# Reading a nanobody interface, mutation by mutation

The target is a DUF3617 domain-containing protein from Ponticaulis, and the sequence shown may be just one domain of it. The binding site combines several strands with neighbouring loops, offering hydrophobic side chains, acidic groups and exposed backbone.

Target sequence: MRTGLLGALALVFSSTAAAQSISLTEGEWTHTRATAVHGDPEIETRTVCVTSDMSETDYTALAARFSEPLFCEPEGVTETETGASFTMNCGLGSMYRSGEGVINIQSAEAYTVEARARLNIPGSARIYSTITETATRTGDC

The binder is a 114-residue nanobody (VHH), numbered sequentially along its chain, as is the target.

Starting binder: QVQLQESGGGLVQAGGSLRLSCAASGSDLRIPLMGWYRQAPGKQREFVAISFGKSTVYAGSVKGRFTISRDNAKNTVYLQMNSLEPEDTAVYYCNVWLGDGEYWGQGTQVTVSA

Folding the sequences together gives this model.
Amino acid sequence: MRTGLLGALALVFSSTAAAQSISLTEGEWTHTRATAVHGDPEIETRTVCVTSDMSETDYTALAARFSEPLFCEPEGVTETETGASFTMNCGLGSMYRSGEGVINIQSAEAYTVEARARLNIPGSARIYSTITETATRTGDC
Amino acid sequence: QVQLQESGGGLVQAGGSLRLSCAASGSDLRIPLMGWYRQAPGKQREFVAISFGKSTVYAGSVKGRFTISRDNAKNTVYLQMNSLEPEDTAVYYCNVWLGDGEYWGQGTQVTVSA
């Protein structure tokens, strides 16, 4: 007699209406990325124009933009009180194997990403790079 | 396509020095990660030293004796090996990372005699 399936598992669904959408102010944004294993970081700066169709975004998109230049993709994005945490897995061609990061939103005009990523070097002890990025609105396009 | 040319290996007496070079051919190369690995007979390839941006990292067995450096204008990484011991005998491999993948040299033999 097989009529006991209802009682255990079918009845509890976690629904998560995660508030991952964020609004960034339109304009010229300056991104400054600092990368180091130890010692003085290498600094790279770039600008991008955030237009109206780009200003509504979410944490998955922010994590993906951070991860893409590393040849990595975010895999788990979890909202925090001030932003999100994420992990990233890296492609076979990446100098990294994996990483993790935290996005912190300061305002509609500023956020940071703080991450560390494991270098993809053969047979070695685990060596990590620290990668931090600041993103701030610095003007009009 | 990138090719790596290693040089500087050879036979040296214990306590001696050698300097290895590895040049990556190609124009306008930015090489974020360059390094040296070694493989002794019957052993697995092991990490020796890496240069990553302004950072350098060494295996514990070579720290203080070996120095990695790079000349970005020439896309060349160097390994200065001082106070060589017979246990340093191995084939030394240059490894570079170019954003589109990992590249290895053919290896250069270093033999340290007692």

All structures and outcomes here are computed predictions, and none comes from an experiment. Each variant is made from the current lead, at first the starting binder, and compared with it.

## 1. Trp97Leu

The binder's Trp97, in CDR3, rests against target residues Gly93, Ser94, Met95 and Asn120. Could Trp97Leu weaken the interaction?

Yes, it is predicted to weaken it greatly, and no reliable bound pose emerges. Leucine is hydrophobic too, but probably cannot cover the surface that the broad indole ring spans.

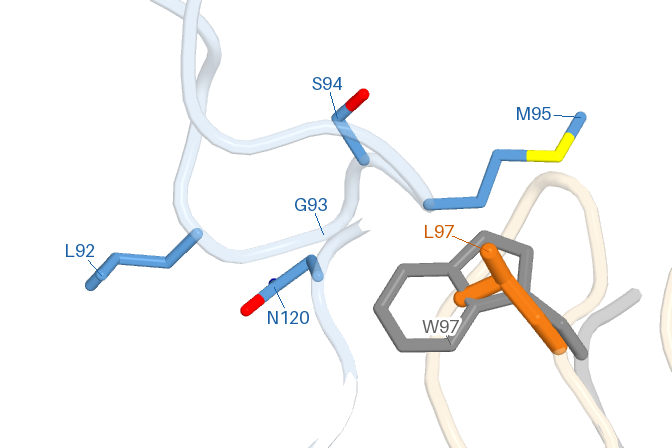
Trp97Leu overlaid on the earlier pose near target Gly93, Met95 and Asn120, with the old side chain gray, the new one orange and target residues blue. Dashes in these pictures mark polar contacts in a single prediction; the text follows the consensus of the predictions, so the two can differ.

## 2. Ser55Ile

In the binder's CDR2, Ser55 hydrogen-bonds to the backbone of target Val37 and His38. How would you characterise the effect of Ser55Ile?

It is very unfavourable: predicted binding suffers badly, and the complex cannot be placed with confidence. Isoleucine adds bulk and lacks the hydroxyl that this stretch of backbone seems to need.

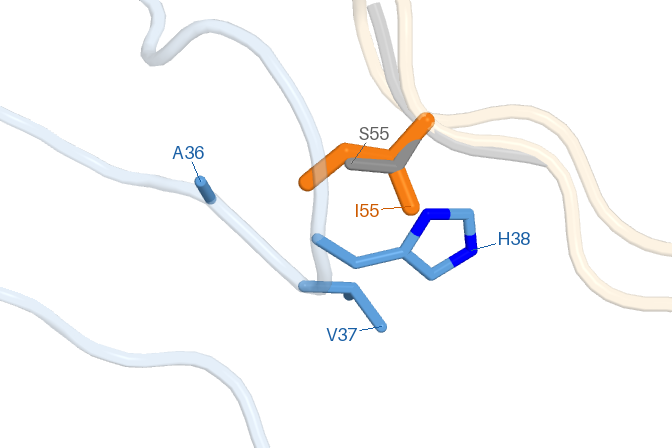
Ser55Ile overlaid on the earlier pose beside target Ala36, Val37 and His38.

## 3. Gly53Ile

Gly53, also in CDR2, only grazes target Glu42. Is complex formation favoured or disfavoured by Gly53Ile?

The prediction disfavours it, and the pose becomes uncertain. A branched, purely aliphatic side chain may sit poorly beside the acid, though there are no dependable contacts to confirm this.

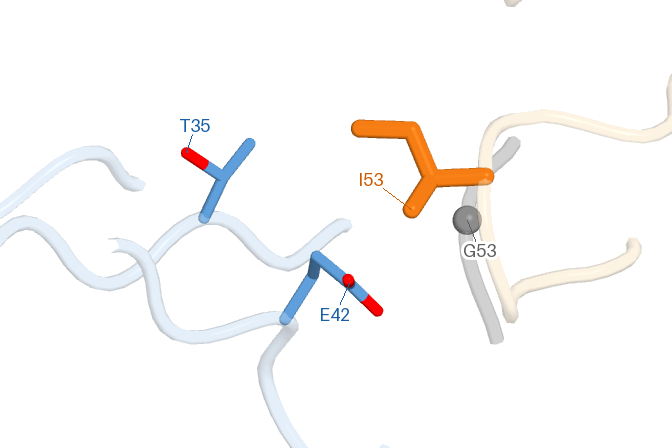
Gly53Ile with target Thr35 and Glu42.

## 4. Asp100Asn

The binder's Asp100, in CDR3, brushes target Gly93. What happens when it carries Asp100Asn?

Predicted binding stays about level, so the lead is unchanged. Asn100 makes no lasting contact, and binder Phe52 loses touch with target Leu119. Removing the negative charge alone apparently achieves little.

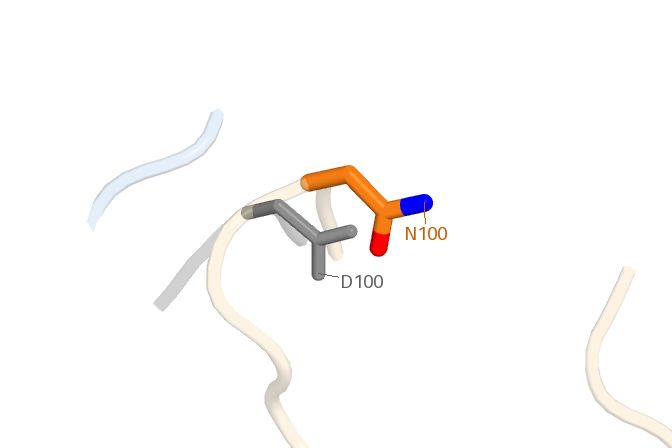
Asp100Asn, with no target residue near enough to draw.

## 5. Ser55Pro

Ser55Pro replaces the binder serine that bonds to the backbone of target Val37 and His38. Is it true that this variant and the current lead bind about equally?

No, the variant is predicted to bind far worse, with no trustworthy pose. Proline offers no hydrogen-bond donor and may also distort the CDR2 turn.

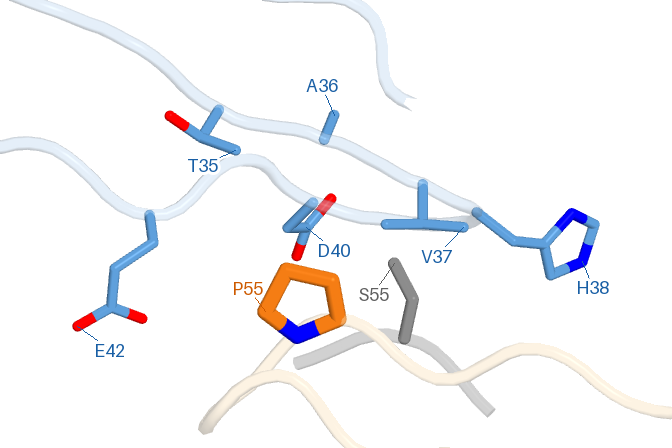
Ser55Pro among target residues including Val37, His38 and Asp40.

## 6. Ser55Arg

Ser55Arg puts a long, charged donor in place of the same serine, opposite target Val37 and His38. Could it weaken the interaction?

Yes, the predicted loss is large, and again no pose is convincing. Being able to donate hydrogen bonds seems insufficient; the donor probably must sit on a short side chain.

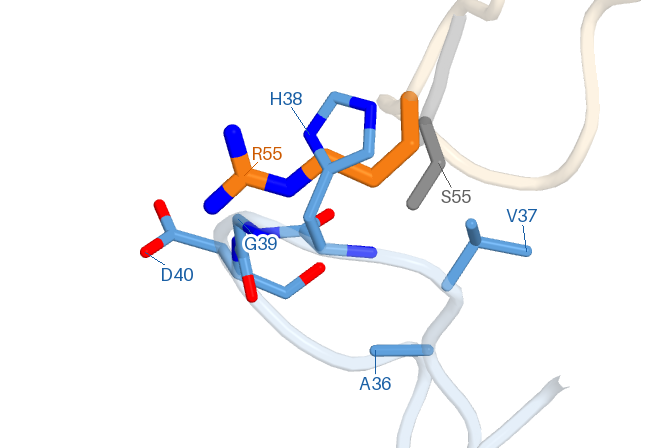
Ser55Arg overlaid on the earlier pose near target Val37, His38 and Asp40.

## 7. Asp100Arg

Asp100Arg reverses the charge of the CDR3 residue that skims target Gly93. How would you describe its effect?

It is favourable: predicted binding improves, and this variant becomes the current lead. Arg100 lies against target Phe71 and hydrogen-bonds to the backbone of Leu92, while binder Phe47 gains contact with target Ala125. Arginine's length probably lets it reach partners that aspartate and asparagine cannot.

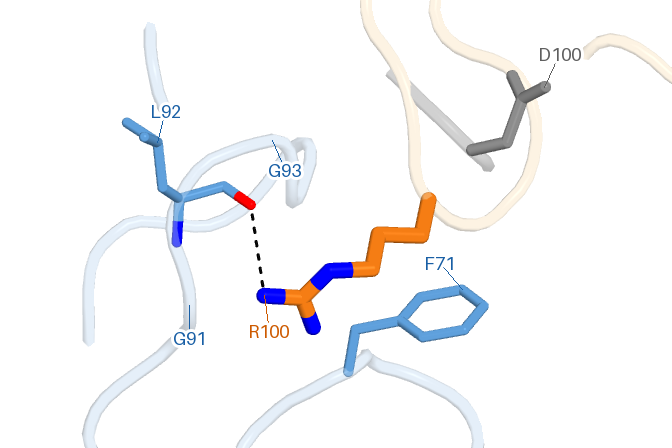
Asp100Arg with target Phe71, Leu92 and Gly93.

## 8. Val57Leu

The binder's Val57, in CDR2, nestles against target Val37 and Ile127. Does Val57Leu favour or disfavour the complex?

The complex is predicted to be disfavoured. Leu57 keeps both partners, but neighbouring Thr56 loses its backbone hydrogen bond to target His38. The longer side chain may nudge CDR2 out of position.

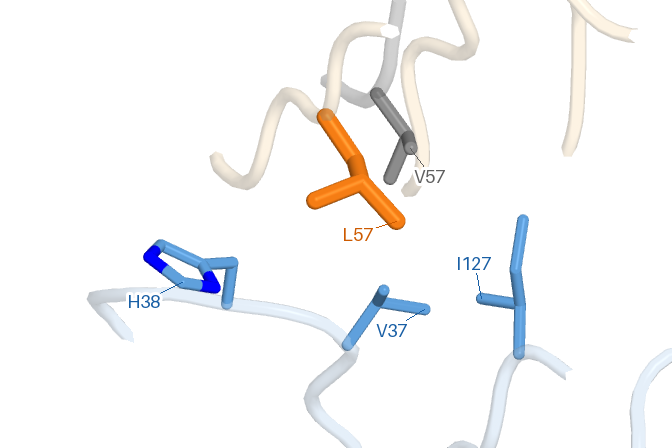
Val57Leu with target Val37, His38 and Ile127.

## 9. Trp97Thr

Trp97Thr places a small polar residue where the binder's indole covers target Gly93, Ser94, Met95 and Asn120. What happens to binding?

It is predicted to deteriorate sharply, leaving no credible pose. Together with the leucine result, this suggests that the patch needs a large, flat side chain.

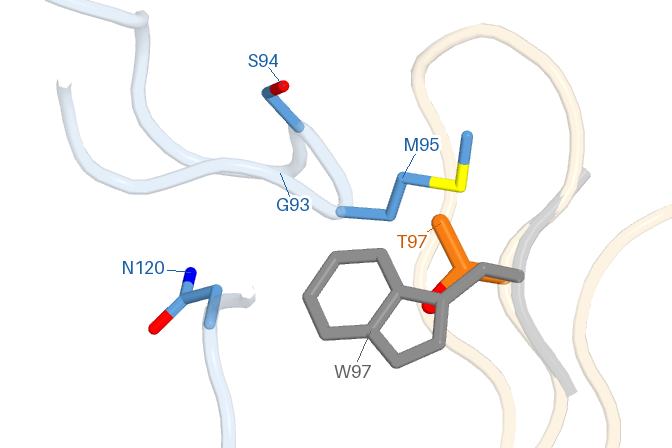
Trp97Thr overlaid on the earlier pose near target Gly93, Ser94, Met95 and Asn120.

## 10. Phe52Ser

Phe52, in the binder's CDR2, sits among target Thr35, Val37, Met95 and Ser129. Would Phe52Ser bind about as well as the current lead?

No, it is expected to bind far worse, and its placement is unreliable. Serine probably leaves empty the largely hydrophobic space that the ring fills.

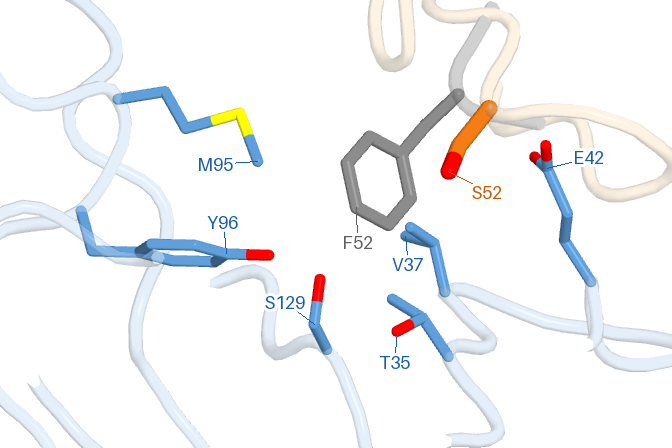
Phe52Ser with target residues including Thr35, Val37, Met95 and Ser129.

## 11. Phe52Tyr

Phe52Tyr adds a hydroxyl to that same ring between target Thr35, Val37, Met95 and Ser129. Could it weaken the interaction?

That is unlikely; it is predicted to strengthen it, and the variant takes over as lead, with Arg100 retained. Tyr52 keeps the old contacts, also touches target Ala36, Tyr96 and Leu119, and hydrogen-bonds to Tyr96 and Ser129. The ring seems to fill the space while delivering its hydroxyl to polar partners.

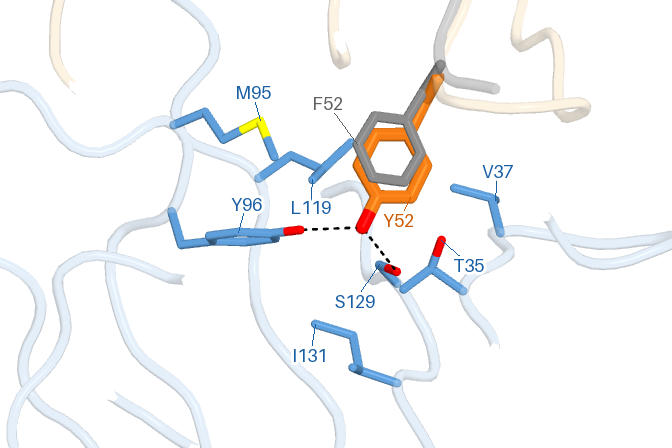
Phe52Tyr with target residues including Met95, Tyr96, Leu119 and Ser129.

## 12. Arg30Lys

In the current lead, CDR1 residue Arg30 makes only glancing contact with target Glu42. How would you characterise Arg30Lys?

It is neutral: predicted binding is essentially unaltered, and arginine stays. Lys30 finds no consistent partner, suggesting that little depends on this contact.

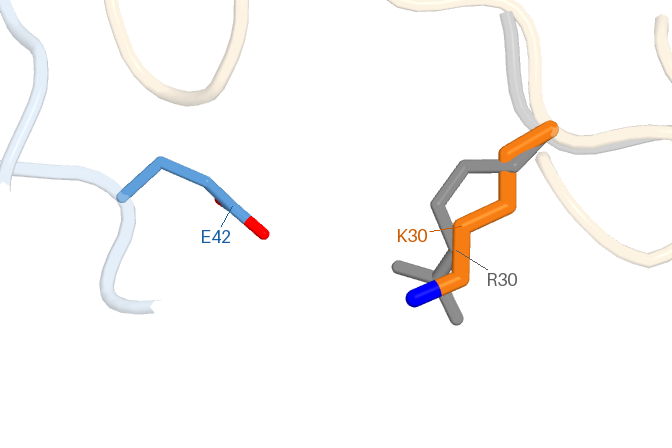
Arg30Lys with target Glu42.

## 13. Thr56Ser

The binder's Thr56, in CDR2, hydrogen-bonds through its backbone to target His38. Is complex formation helped or hindered by Thr56Ser?

It is strongly hindered in the prediction. Ser56 scarcely reaches His38, which binder Val57 now touches, and Tyr52 loses target Ala36, Tyr96 and Leu119. The smaller residue may let CDR2 shift, though the contacts do not show why one methyl group matters so much.

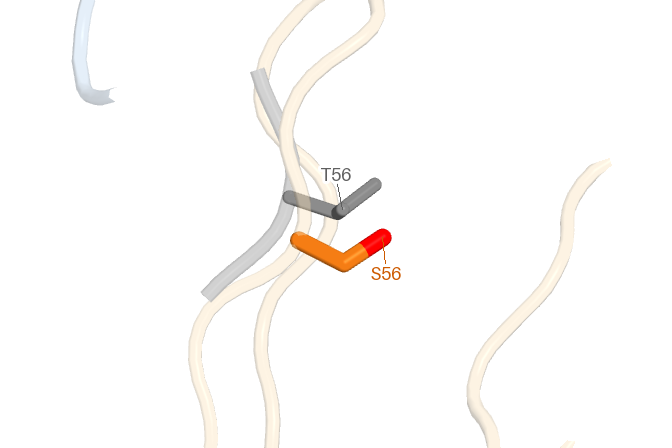
Thr56Ser, with no target residue within drawing range.

## 14. Gly101Tyr

Gly101, in the binder's CDR3, shares a backbone-to-backbone hydrogen bond with target Gly93. What does Gly101Tyr do to binding?

Predicted binding falls steeply. Tyr101 holds no stable contact, and although binder Ser55 now leans on target His38, Tyr52 again loses Ala36, Tyr96 and Leu119. Glycine probably permits a close approach or backbone shape that tyrosine prevents.

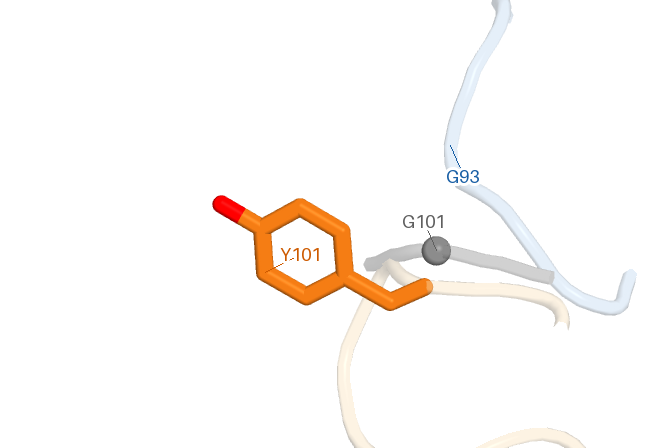
Gly101Tyr with target Gly93.

## 15. Gly53Tyr

Gly53Tyr introduces an aromatic ring where the binder's CDR2 just skirts target Glu42. Do the variant and the current lead bind about equally?

No, the variant is predicted to bind far better and becomes the lead, keeping Tyr52 and Arg100. Tyr53 presses against target Thr35, Glu42 and Met95, and binder Lys54 gains contact with Glu42. A flat ring with a polar tip may suit this mixed surface better than branched isoleucine, although isoleucine was tried in an earlier design.

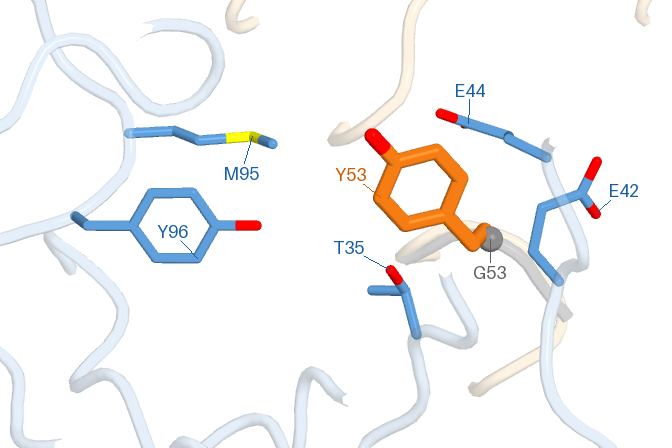
Gly53Tyr with target residues including Thr35, Glu42 and Met95.

## 16. Thr56Tyr

Thr56Tyr enlarges the binder residue whose backbone bonds to target His38. Could this weaken the interaction?

Probably not; predicted binding stays similar, and threonine is kept. Tyr56 preserves the backbone bond and adds no contact. Since serine lost that bond, holding the backbone in place seems to matter more than the side chain's own contacts.

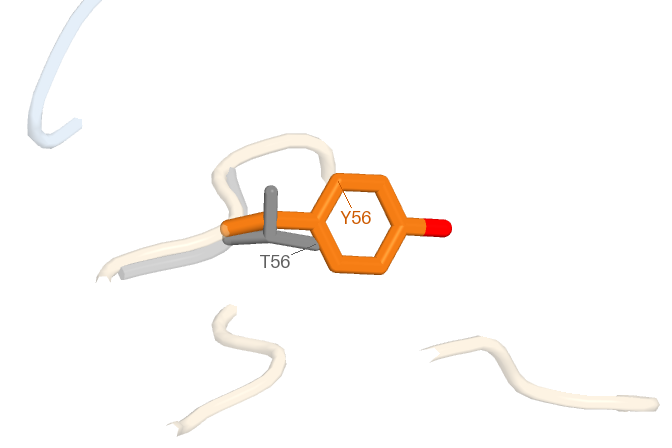
Thr56Tyr, with no target residue close enough to show.

## 17. Ser55Tyr

In the current lead, Ser55 bonds to the backbone of target Val37 and His38 and also touches Val37. How would you describe the effect of Ser55Tyr?

It is highly unfavourable for predicted binding. Tyr55 lies against target Ala36, Val37 and His38 and bonds to the backbone of Asp40, while binder Lys54 gains bonds to the backbone of Asp40 and Pro41. However, serine's bonds vanish, as do the Thr56 bond to His38 and the Val57 contact with Val37. The new contacts apparently cannot replace the close fit that serine allows.

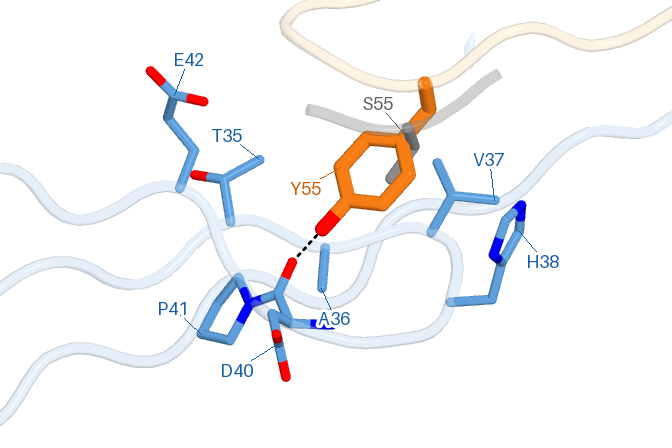
Ser55Tyr with target residues including Val37, His38, Asp40 and Pro41.

## 18. Gly99Asp

Gly99, in the binder's CDR3, lightly touches target Phe71 and Gly93. Is complex formation favoured or disfavoured by Gly99Asp?

Neither; the prediction is about the same, and glycine remains. Asp99 meets Phe71, and binder Arg30 forms a salt bridge with target Glu44, without evident net benefit.

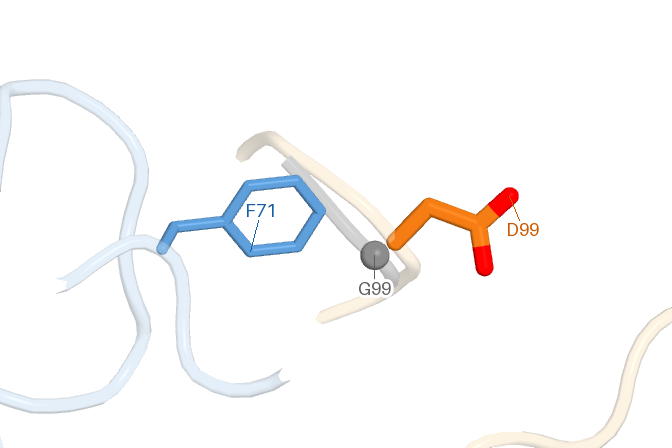
Gly99Asp with target Phe71.

## What this target wants

The best design overall carries Phe52Tyr, Gly53Tyr and Asp100Arg. It is predicted to bind far better than the starting binder, with a confidently modelled interface.

Final binder: QVQLQESGGGLVQAGGSLRLSCAASGSDLRIPLMGWYRQAPGKQREFVAISYYKSTVYAGSVKGRFTISRDNAKNTVYLQMNSLEPEDTAVYYCNVWLGRGEYWGQGTQVTVSA

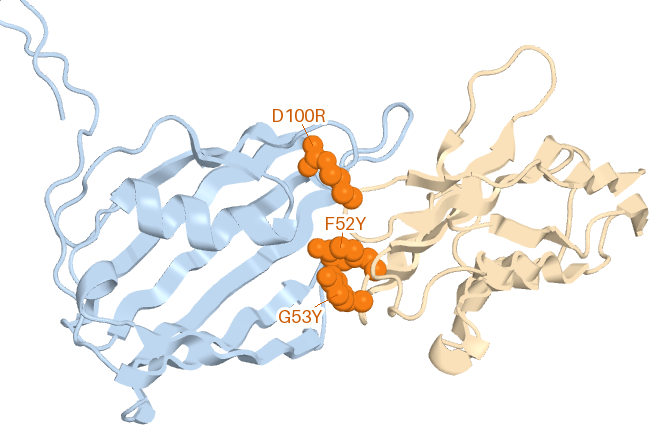
The whole final complex, with the target pale blue, the binder pale orange and side chains that differ from the start as orange spheres.

The predictions favour large aromatic side chains around target Met95. Tyr52 combines packing with hydrogen bonds to target Tyr96 and Ser129, Tyr53 covers Thr35 and Glu42, and Trp97 spans the Gly93 to Met95 loop. Binder framework residues Tyr37, Phe47 and Trp104 add contacts across target Ile121, Pro122, Ala125 and Ile127, though no variant tests them.

Against the target's exposed backbone, the predictions favour a precise fit. Ser55 and the backbone of Thr56 hold the Val37 and His38 segment, with compact Val57 alongside. Gly101 pairs with target Gly93, and long Arg100 reaches Phe71 and Leu92. Binder positions 30 and 99 tolerate the mutations tried, and position 56 accepts tyrosine.

The predictions argue against shrinking the rings at 52 or 97, replacing Ser55 or adding bulk at 57 or 101. They also disfavour isoleucine at 53 and serine at 56, and they give little reward to new contacts that cost the existing backbone hydrogen bonds.